# A nanobody interface with a DnaA N-terminal domain protein

The starting design is a nanobody (VHH) modelled with its CDR2 and CDR3 loops against a largely helical surface of a DnaA N-terminal domain-containing protein from an unclassified Methylobacterium. All structures and changes in binding described here come from computation, not experiment.

Target sequence: MHVDESVSGGGGSGGGNGSTEAAAAWGRVKRRLRAELGEDVFASWFARLELDCVVGGTARLTVPTRFLKSWIESHYLDRVLNTFKAEVEEIGRIEVGVRGTTAPVRPTRSRRHASLTLS

Starting nanobody: QVQLVESVGGLVQPGDSLRLSCAASGPGFSRYHMAWFRQVPGKEREFVSHILREGITLYADSVEGRFTISRDSAKRTVYLQMNTLAPEDTAAYYCAASRVVLVSDSDIDYVDSWGQGTLVTVSS

Folding the sequences together gives this model.
Amino acid sequence: MHVDESVSGGGGSGGGNGSTEAAAAWGRVKRRLRAELGEDVFASWFARLELDCVVGGTARLTVPTRFLKSWIESHYLDRVLNTFKAEVEEIGRIEVGVRGTTAPVRPTRSRRHASLTLS
Amino acid sequence: QVQLVESVGGLVQPGDSLRLSCAASGPGFSRYHMAWFRQVPGKEREFVSHILREGITLYADSVEGRFTISRDSAKRTVYLQMNTLAPEDTAAYYCAASRVVLVSDSDIDYVDSWGQGTLVTVSS
């Protein structure tokens, strides 16, 4: 048991120390992205972006659609990495997955790529 | 606040084409992403197509390859070209403007402005 259960600034609750620290850092990353980019851009591209886990210096993030994954990877990957690294120095890589699948096994044939609808 | 007015829809035969237009009035058209939704009575309003202010286009699976969305900033107008119409395309069509990118039917609350809707009927 550690004595920092009342530490201010923590965003997440429960979990292990590394998990709790990563969740809190992710909250700060999202707040910074909102401040730098504005509400409309944040709501469009980052509000649905969630932290899944951090393993071996890789932060695995998720979005609800393949379109959002592609857009973030093409336009925002470096910004997300640099912002997250400023909060957690050990982060050296970002991976983005699509929610509704377990990581590598979501069947791509369930819907066409150009659809906004993902099921 | 942008206001949106759709063109008159129509009654067409299967296989026909129809083009809808949506005229925008009010400030800031260039800041909006534009979309088309449709609704069959008794069902939820469903996403059809989206054109981002950056020019990227998105389509529902059911219409991709048949429908084309475009915009003309000088005319402040959004178009939906509907080809190869089928009875399943019968619906009220709504133009929508949003400052937030829409990615699913559940994003309907992000829409800032709606048109009044226009009926398209494809006879069976």

Residues are numbered sequentially along each chain, without an antibody numbering scheme. CDR2 covers an aromatic patch, with L52 against target W45, I56 against target F67 and W71, and L58 against F67. In CDR3, V100 rests on target A43 and S44, while V101 lies against target S44 and W45 and makes backbone hydrogen bonds to S44 and R48. Binder V103 reaches target R48, T65, F67 and L68, binder D107 forms a salt bridge with R48, and binder Y110 touches A43. This design is the first lead, and each variant is built on and compared with the current lead.

## The start of CDR3

The first variant, R99Y, replaces a binder arginine that only grazes target D40 and S44. It is expected to reduce affinity sharply, and no reliable binding pose emerges. Despite the slight contact, a positive charge near D40 may be useful, or a rigid ring may be hard to accommodate.

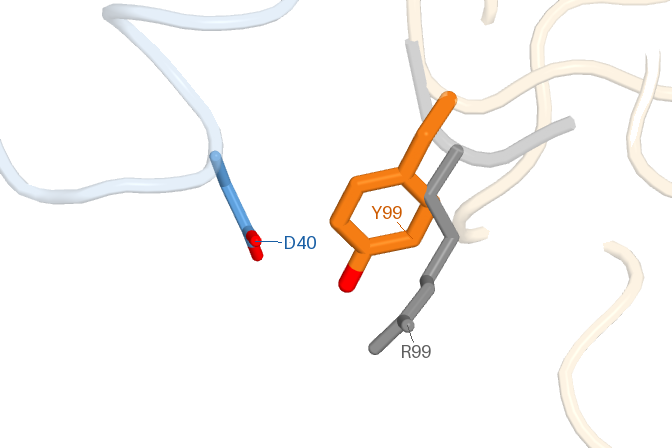
R99Y beside target D40, with the old side chain in gray, the new one in orange and the target residue in blue. Throughout, dashed lines are the polar contacts of just the one model drawn; some don't hold up in repeat predictions, and the text doesn't count them.

V100P and D105G together alter the valine on target A43 and S44 and an aspartate with no stable target contact. A large reduction in affinity is expected, and the nanobody cannot be placed with confidence. Proline could distort the backbone beside the hydrogen-bonding V101, and glycine could loosen the loop, but their effects cannot be separated.

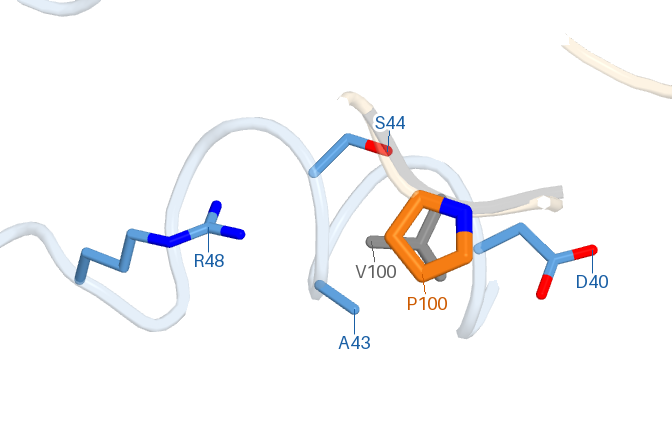
V100P overlaid on the lead's pose, with target D40, A43, S44 and R48.

## CDR2 and the aromatic patch

L52V shortens the binder side chain that lies against target W45. This substitution is expected to reduce affinity greatly and leaves the pose uncertain. Valine remains hydrophobic, but it may lack the reach to meet the target's rings.

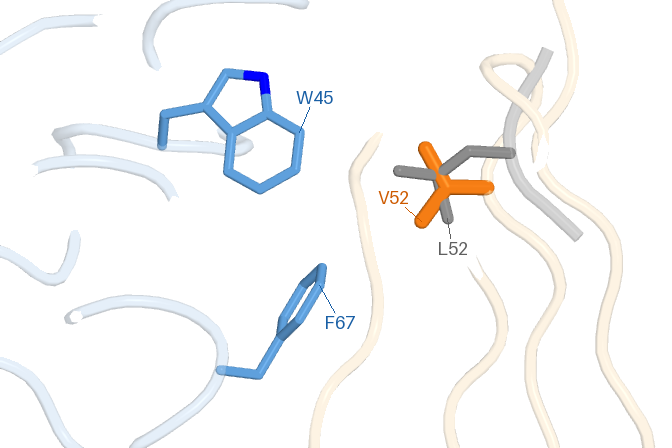
L52V with target W45 and F67.

The next variant pairs L58S, at a leucine touching target F67, with D105G, again at the aspartate without a steady partner. Expected affinity falls steeply, and no dependable complex is obtained. Lost packing on F67 is plausible, although D105G has now appeared in two unfavorable variants and could contribute to both.

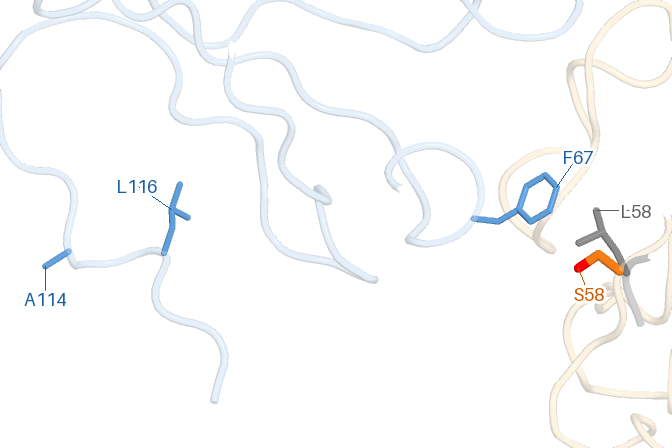
L58S with target F67, A114 and L116.

L58I exchanges the same F67-facing leucine for its isomer. Affinity is expected to stay about the same, so the starting design remains the lead. Isoleucine still touches F67, suggesting that this contact tolerates different branching at the same size.

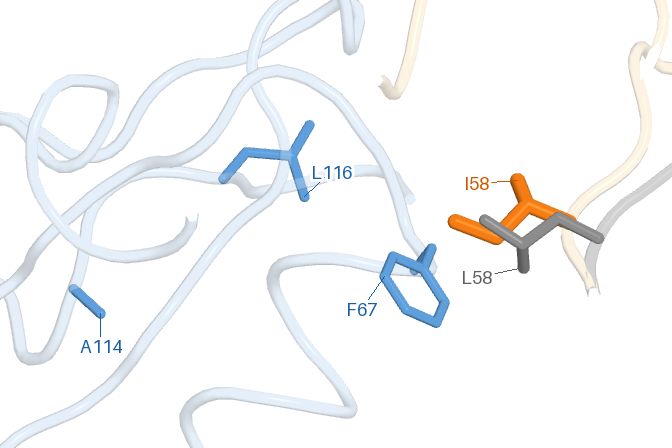
L58I with target F67, A114 and L116.

## CDR3 contacts and the surroundings of target F67

Y110E puts an acidic side chain in place of the binder tyrosine resting on target A43. The expected result is much lower affinity, with no well-defined pose. Glutamate probably cannot replace the ring's broad packing surface, and the nearby target R48 does not appear to compensate.

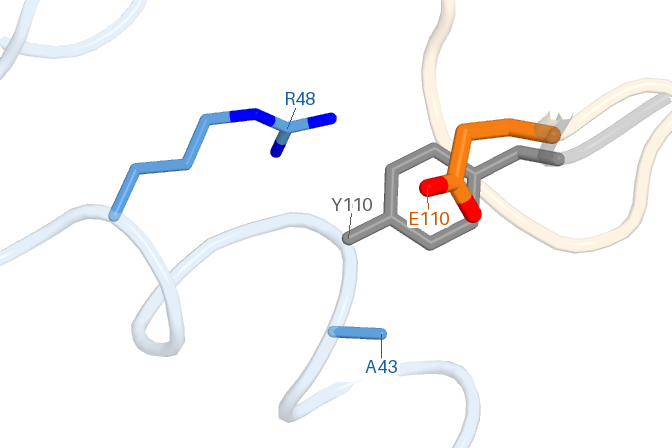
Y110E overlaid on the lead's pose, with target A43 and R48.

R99I returns to the arginine that lightly brushes target D40 and S44, and is expected to reduce affinity. In a shifted pose, I99 contacts D40 and makes a backbone hydrogen bond to S44. Binder R31 gains a salt bridge to D40, binder H33 a hydrogen bond to S44, and binder L52 a contact with target F67. However, V100 leaves target A43 and S44, and V101 loses its backbone bond to S44. The original CDR3 arrangement seems to be worth more than these gains.

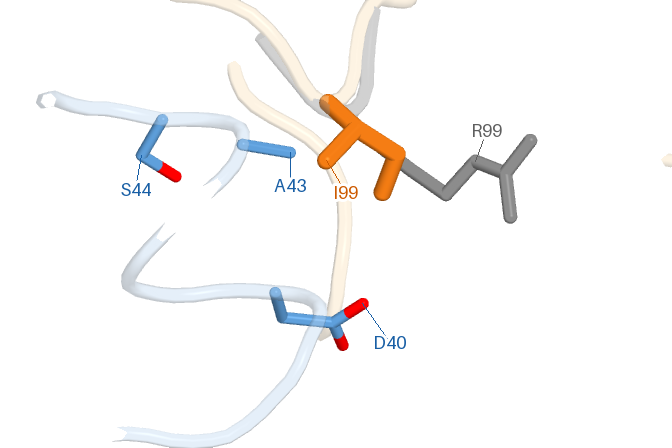
R99I with target D40, A43 and S44, the earlier binder overlaid on the new pose.

Y59I and V103A change a binder tyrosine with no persistent target contact and the valine that meets target R48, T65, F67 and L68. Together they are expected to reduce affinity. The pose moves, I59 makes no steady contact, and A103 retains only T65 and L68. Alanine may underfill this site, though an indirect effect of Y59I cannot be excluded.

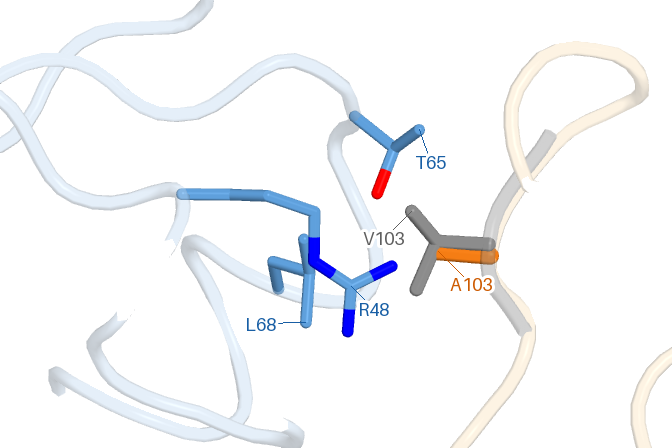
V103A with target R48, T65 and L68, the earlier binder overlaid on the new pose.

Y110G removes the side chain that touches target A43 altogether. It is expected to reduce affinity severely, and the binding pose is unresolved. As with glutamate, the result suggests that the ring matters, either for target contact or for supporting the shape of CDR3.

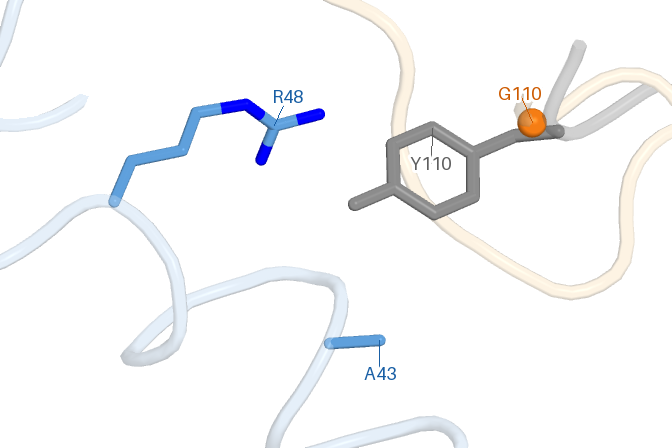
Y110G with target A43 and R48.

L58F introduces an aromatic ring where the binder's leucine meets target F67. Affinity is expected to drop substantially, and no convincing pose is found. Aromatic rings often pack well together, but since isoleucine is tolerated here, phenylalanine may be too bulky or rigid. The starting design is still the current lead.

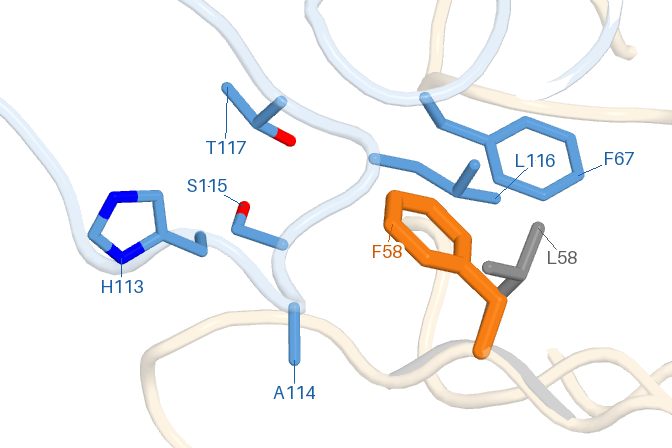
L58F overlaid on the lead's pose, with target F67 and H113 through T117.

## CDR2 around target F67 and W71

L52I moves the branch point of the binder side chain on target W45. This substitution is expected to enhance affinity, and the variant becomes the current lead. The nanobody repositions so that I52 lies against target W71, which binder E54 now touches too. Valine shares isoleucine's branching near the backbone but fares poorly, so the benefit probably depends on that shape combined with the extra carbon.

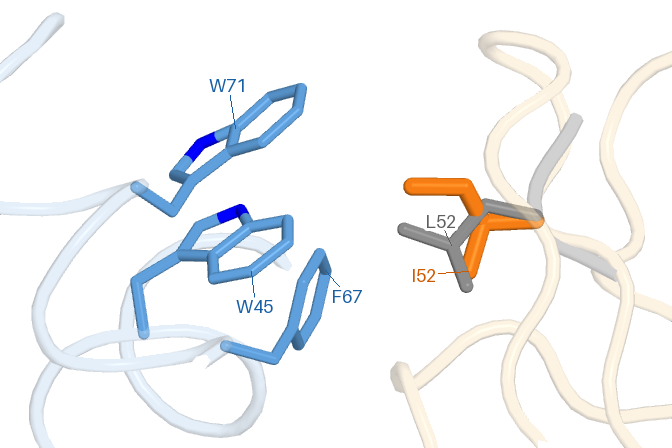
L52I with target W45, F67 and W71, the earlier binder overlaid on the new pose.

With I52 in place, I56V trims a binder residue that now contacts target F67 alone. Expected affinity rises, and the substitution is carried forward. After another shift in pose, V56 touches both F67 and W71. The smaller side chain may allow the loop to settle more closely across the rings.

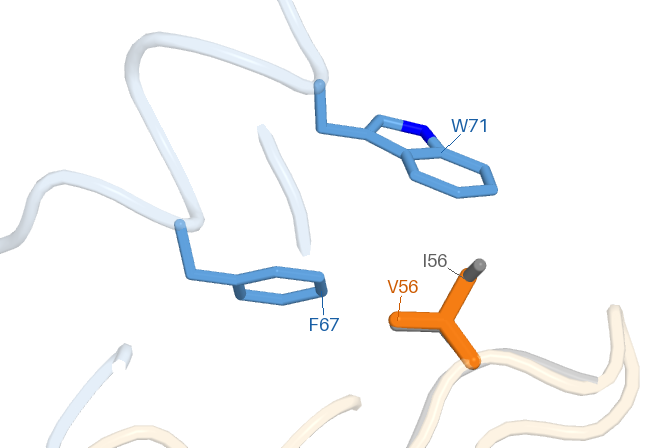
I56V with target F67 and W71, the earlier binder overlaid on the new pose.

L58D and Y59E place acidic residues at the leucine on target F67 and at the neighboring tyrosine, which has no stable contact. The pair is expected to enhance affinity and joins L52I and I56V in the current lead. D58 still lies against F67, while E59 has no regular partner. As the pose adjusts, binder H50 and I52 gain contact with F67 and binder V103 loses contact with target R48. Better enclosure of F67 may explain the gain, but neither acid forms a salt bridge with the target, and neither can be credited alone.

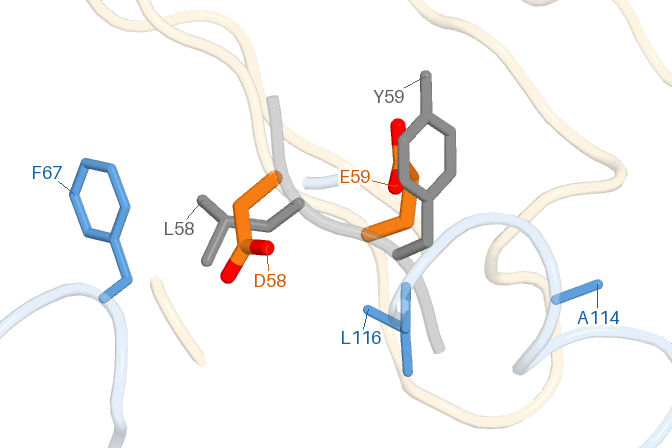
L58D and Y59E with target F67, A114 and L116.

## CDR3 around target S44 and R48

V100L and Y110F enlarge the valine on target A43 and S44 and remove the hydroxyl from a tyrosine that now only skims target A43, A47 and R48. The combination is expected to reduce affinity markedly and yields no trustworthy pose. Leucine may crowd the target helix, or the hydroxyl may help organize CDR3; this variant does not distinguish between them.

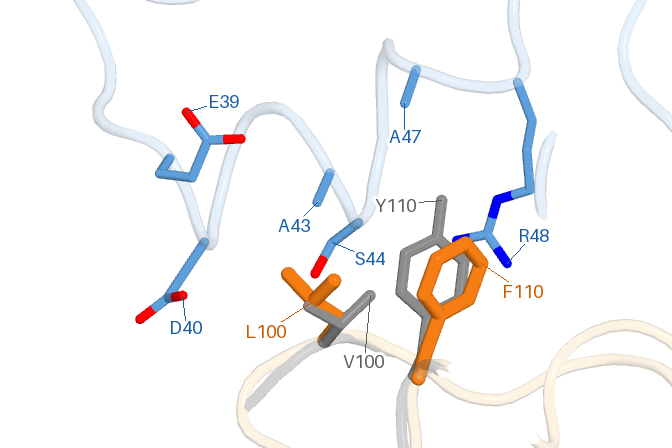
V100L and Y110F overlaid on the lead's pose, with target residues including A43, S44, A47 and R48.

V103Y and Y110D replace the valine on target T65 and L68 and the same lightly contacting tyrosine. A large loss of affinity is expected. In the altered pose, Y103 hydrogen-bonds to the backbone of target S44 and touches S44, W45, R48, F67 and L68, while D110 forms a salt bridge with R48. Binder V101, however, loses its backbone bond to R48. As with R99I, new side-chain contacts apparently fail to make up for disturbed backbone pairing, although either substitution could be responsible.

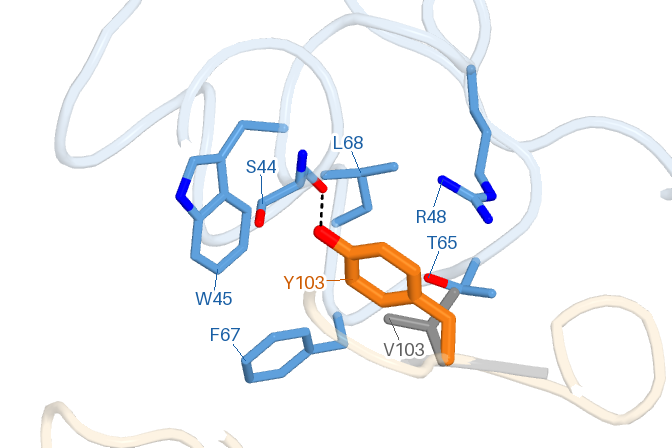
V103Y with target S44, W45, R48, T65, F67 and L68.

## Charged residues beside target W71 and D40

E54L makes a hydrophobic residue of the binder glutamate that lies against target W71. It is expected to reduce affinity strongly, and the complex is no longer modelled with confidence. Leucine would ordinarily suit a tryptophan surface, so the contact does not explain the result. This loop position may need a polar, well-solvated side chain.

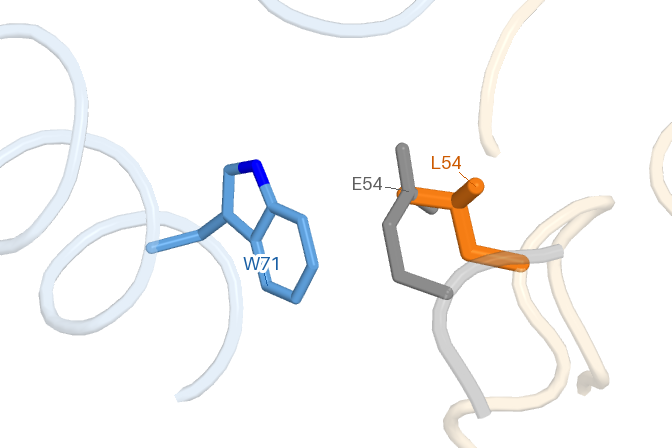
E54L with target W71.

R99T shortens the binder arginine, which in the current lead rests against target D40. Affinity is expected to decrease, and the lead is unchanged. T99 hydrogen-bonds to D40, binder V100 gains contact with D40, and binder Y110 settles onto target A43, none of which accounts for the loss. Tyrosine, isoleucine and threonine all remove a positive charge near D40, making lost electrostatic attraction a plausible common cause.

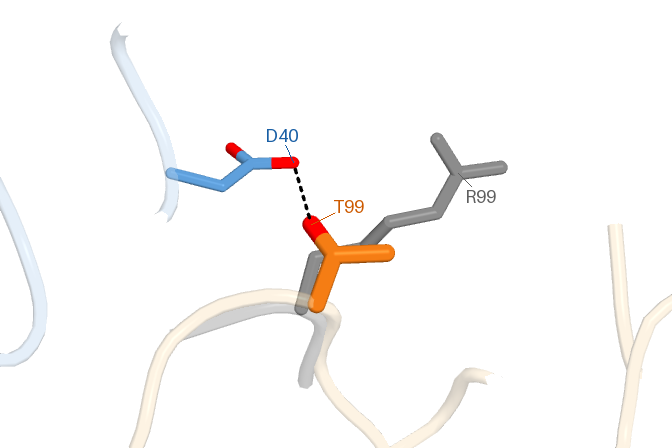
R99T with target D40.

## The complete interface

The best design overall carries L52I, I56V, L58D and Y59E, all in CDR2. Together these substitutions are expected to enhance affinity greatly over the starting design, and the interface is predicted with confidence.

Final nanobody: QVQLVESVGGLVQPGDSLRLSCAASGPGFSRYHMAWFRQVPGKEREFVSHIIREGVTDEADSVEGRFTISRDSAKRTVYLQMNTLAPEDTAAYYCAASRVVLVSDSDIDYVDSWGQGTLVTVSS

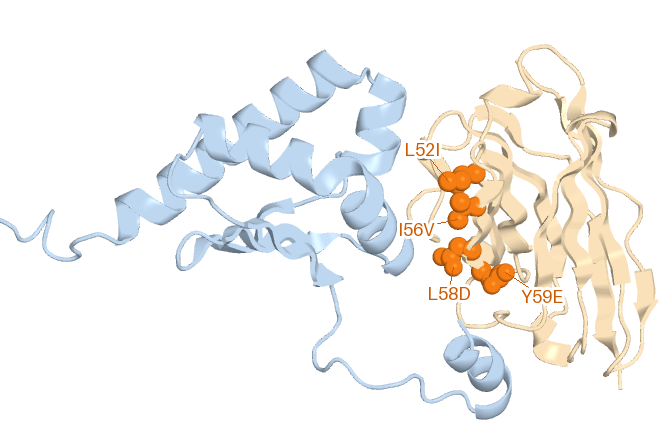
The final complex, with the target in pale blue, the binder in pale orange and the side chains that differ from the start as orange spheres.

Against the target's aromatic W45, F67 and W71, the predictions favor closely fitted aliphatic side chains in CDR2: isoleucine at 52 and valine at 56, flanked by binder H50 and E54. Position 58 need not be hydrophobic, since aspartate is favored there when accompanied by glutamate at 59. Valine at 52, leucine at 54 and phenylalanine at 58 are disfavored.

In CDR3, the predictions favor preserving the V101 backbone bonds to target S44 and R48, with compact valines at 100 and 103. They also favor arginine at 99 near target D40 and tyrosine at 110. The salt bridge from binder D107 to R48 persists, although no variant tests it. The main changes to avoid are removing the charge at 99, removing the ring at 110, and adding side-chain contacts at the expense of the loop's backbone hydrogen bonds.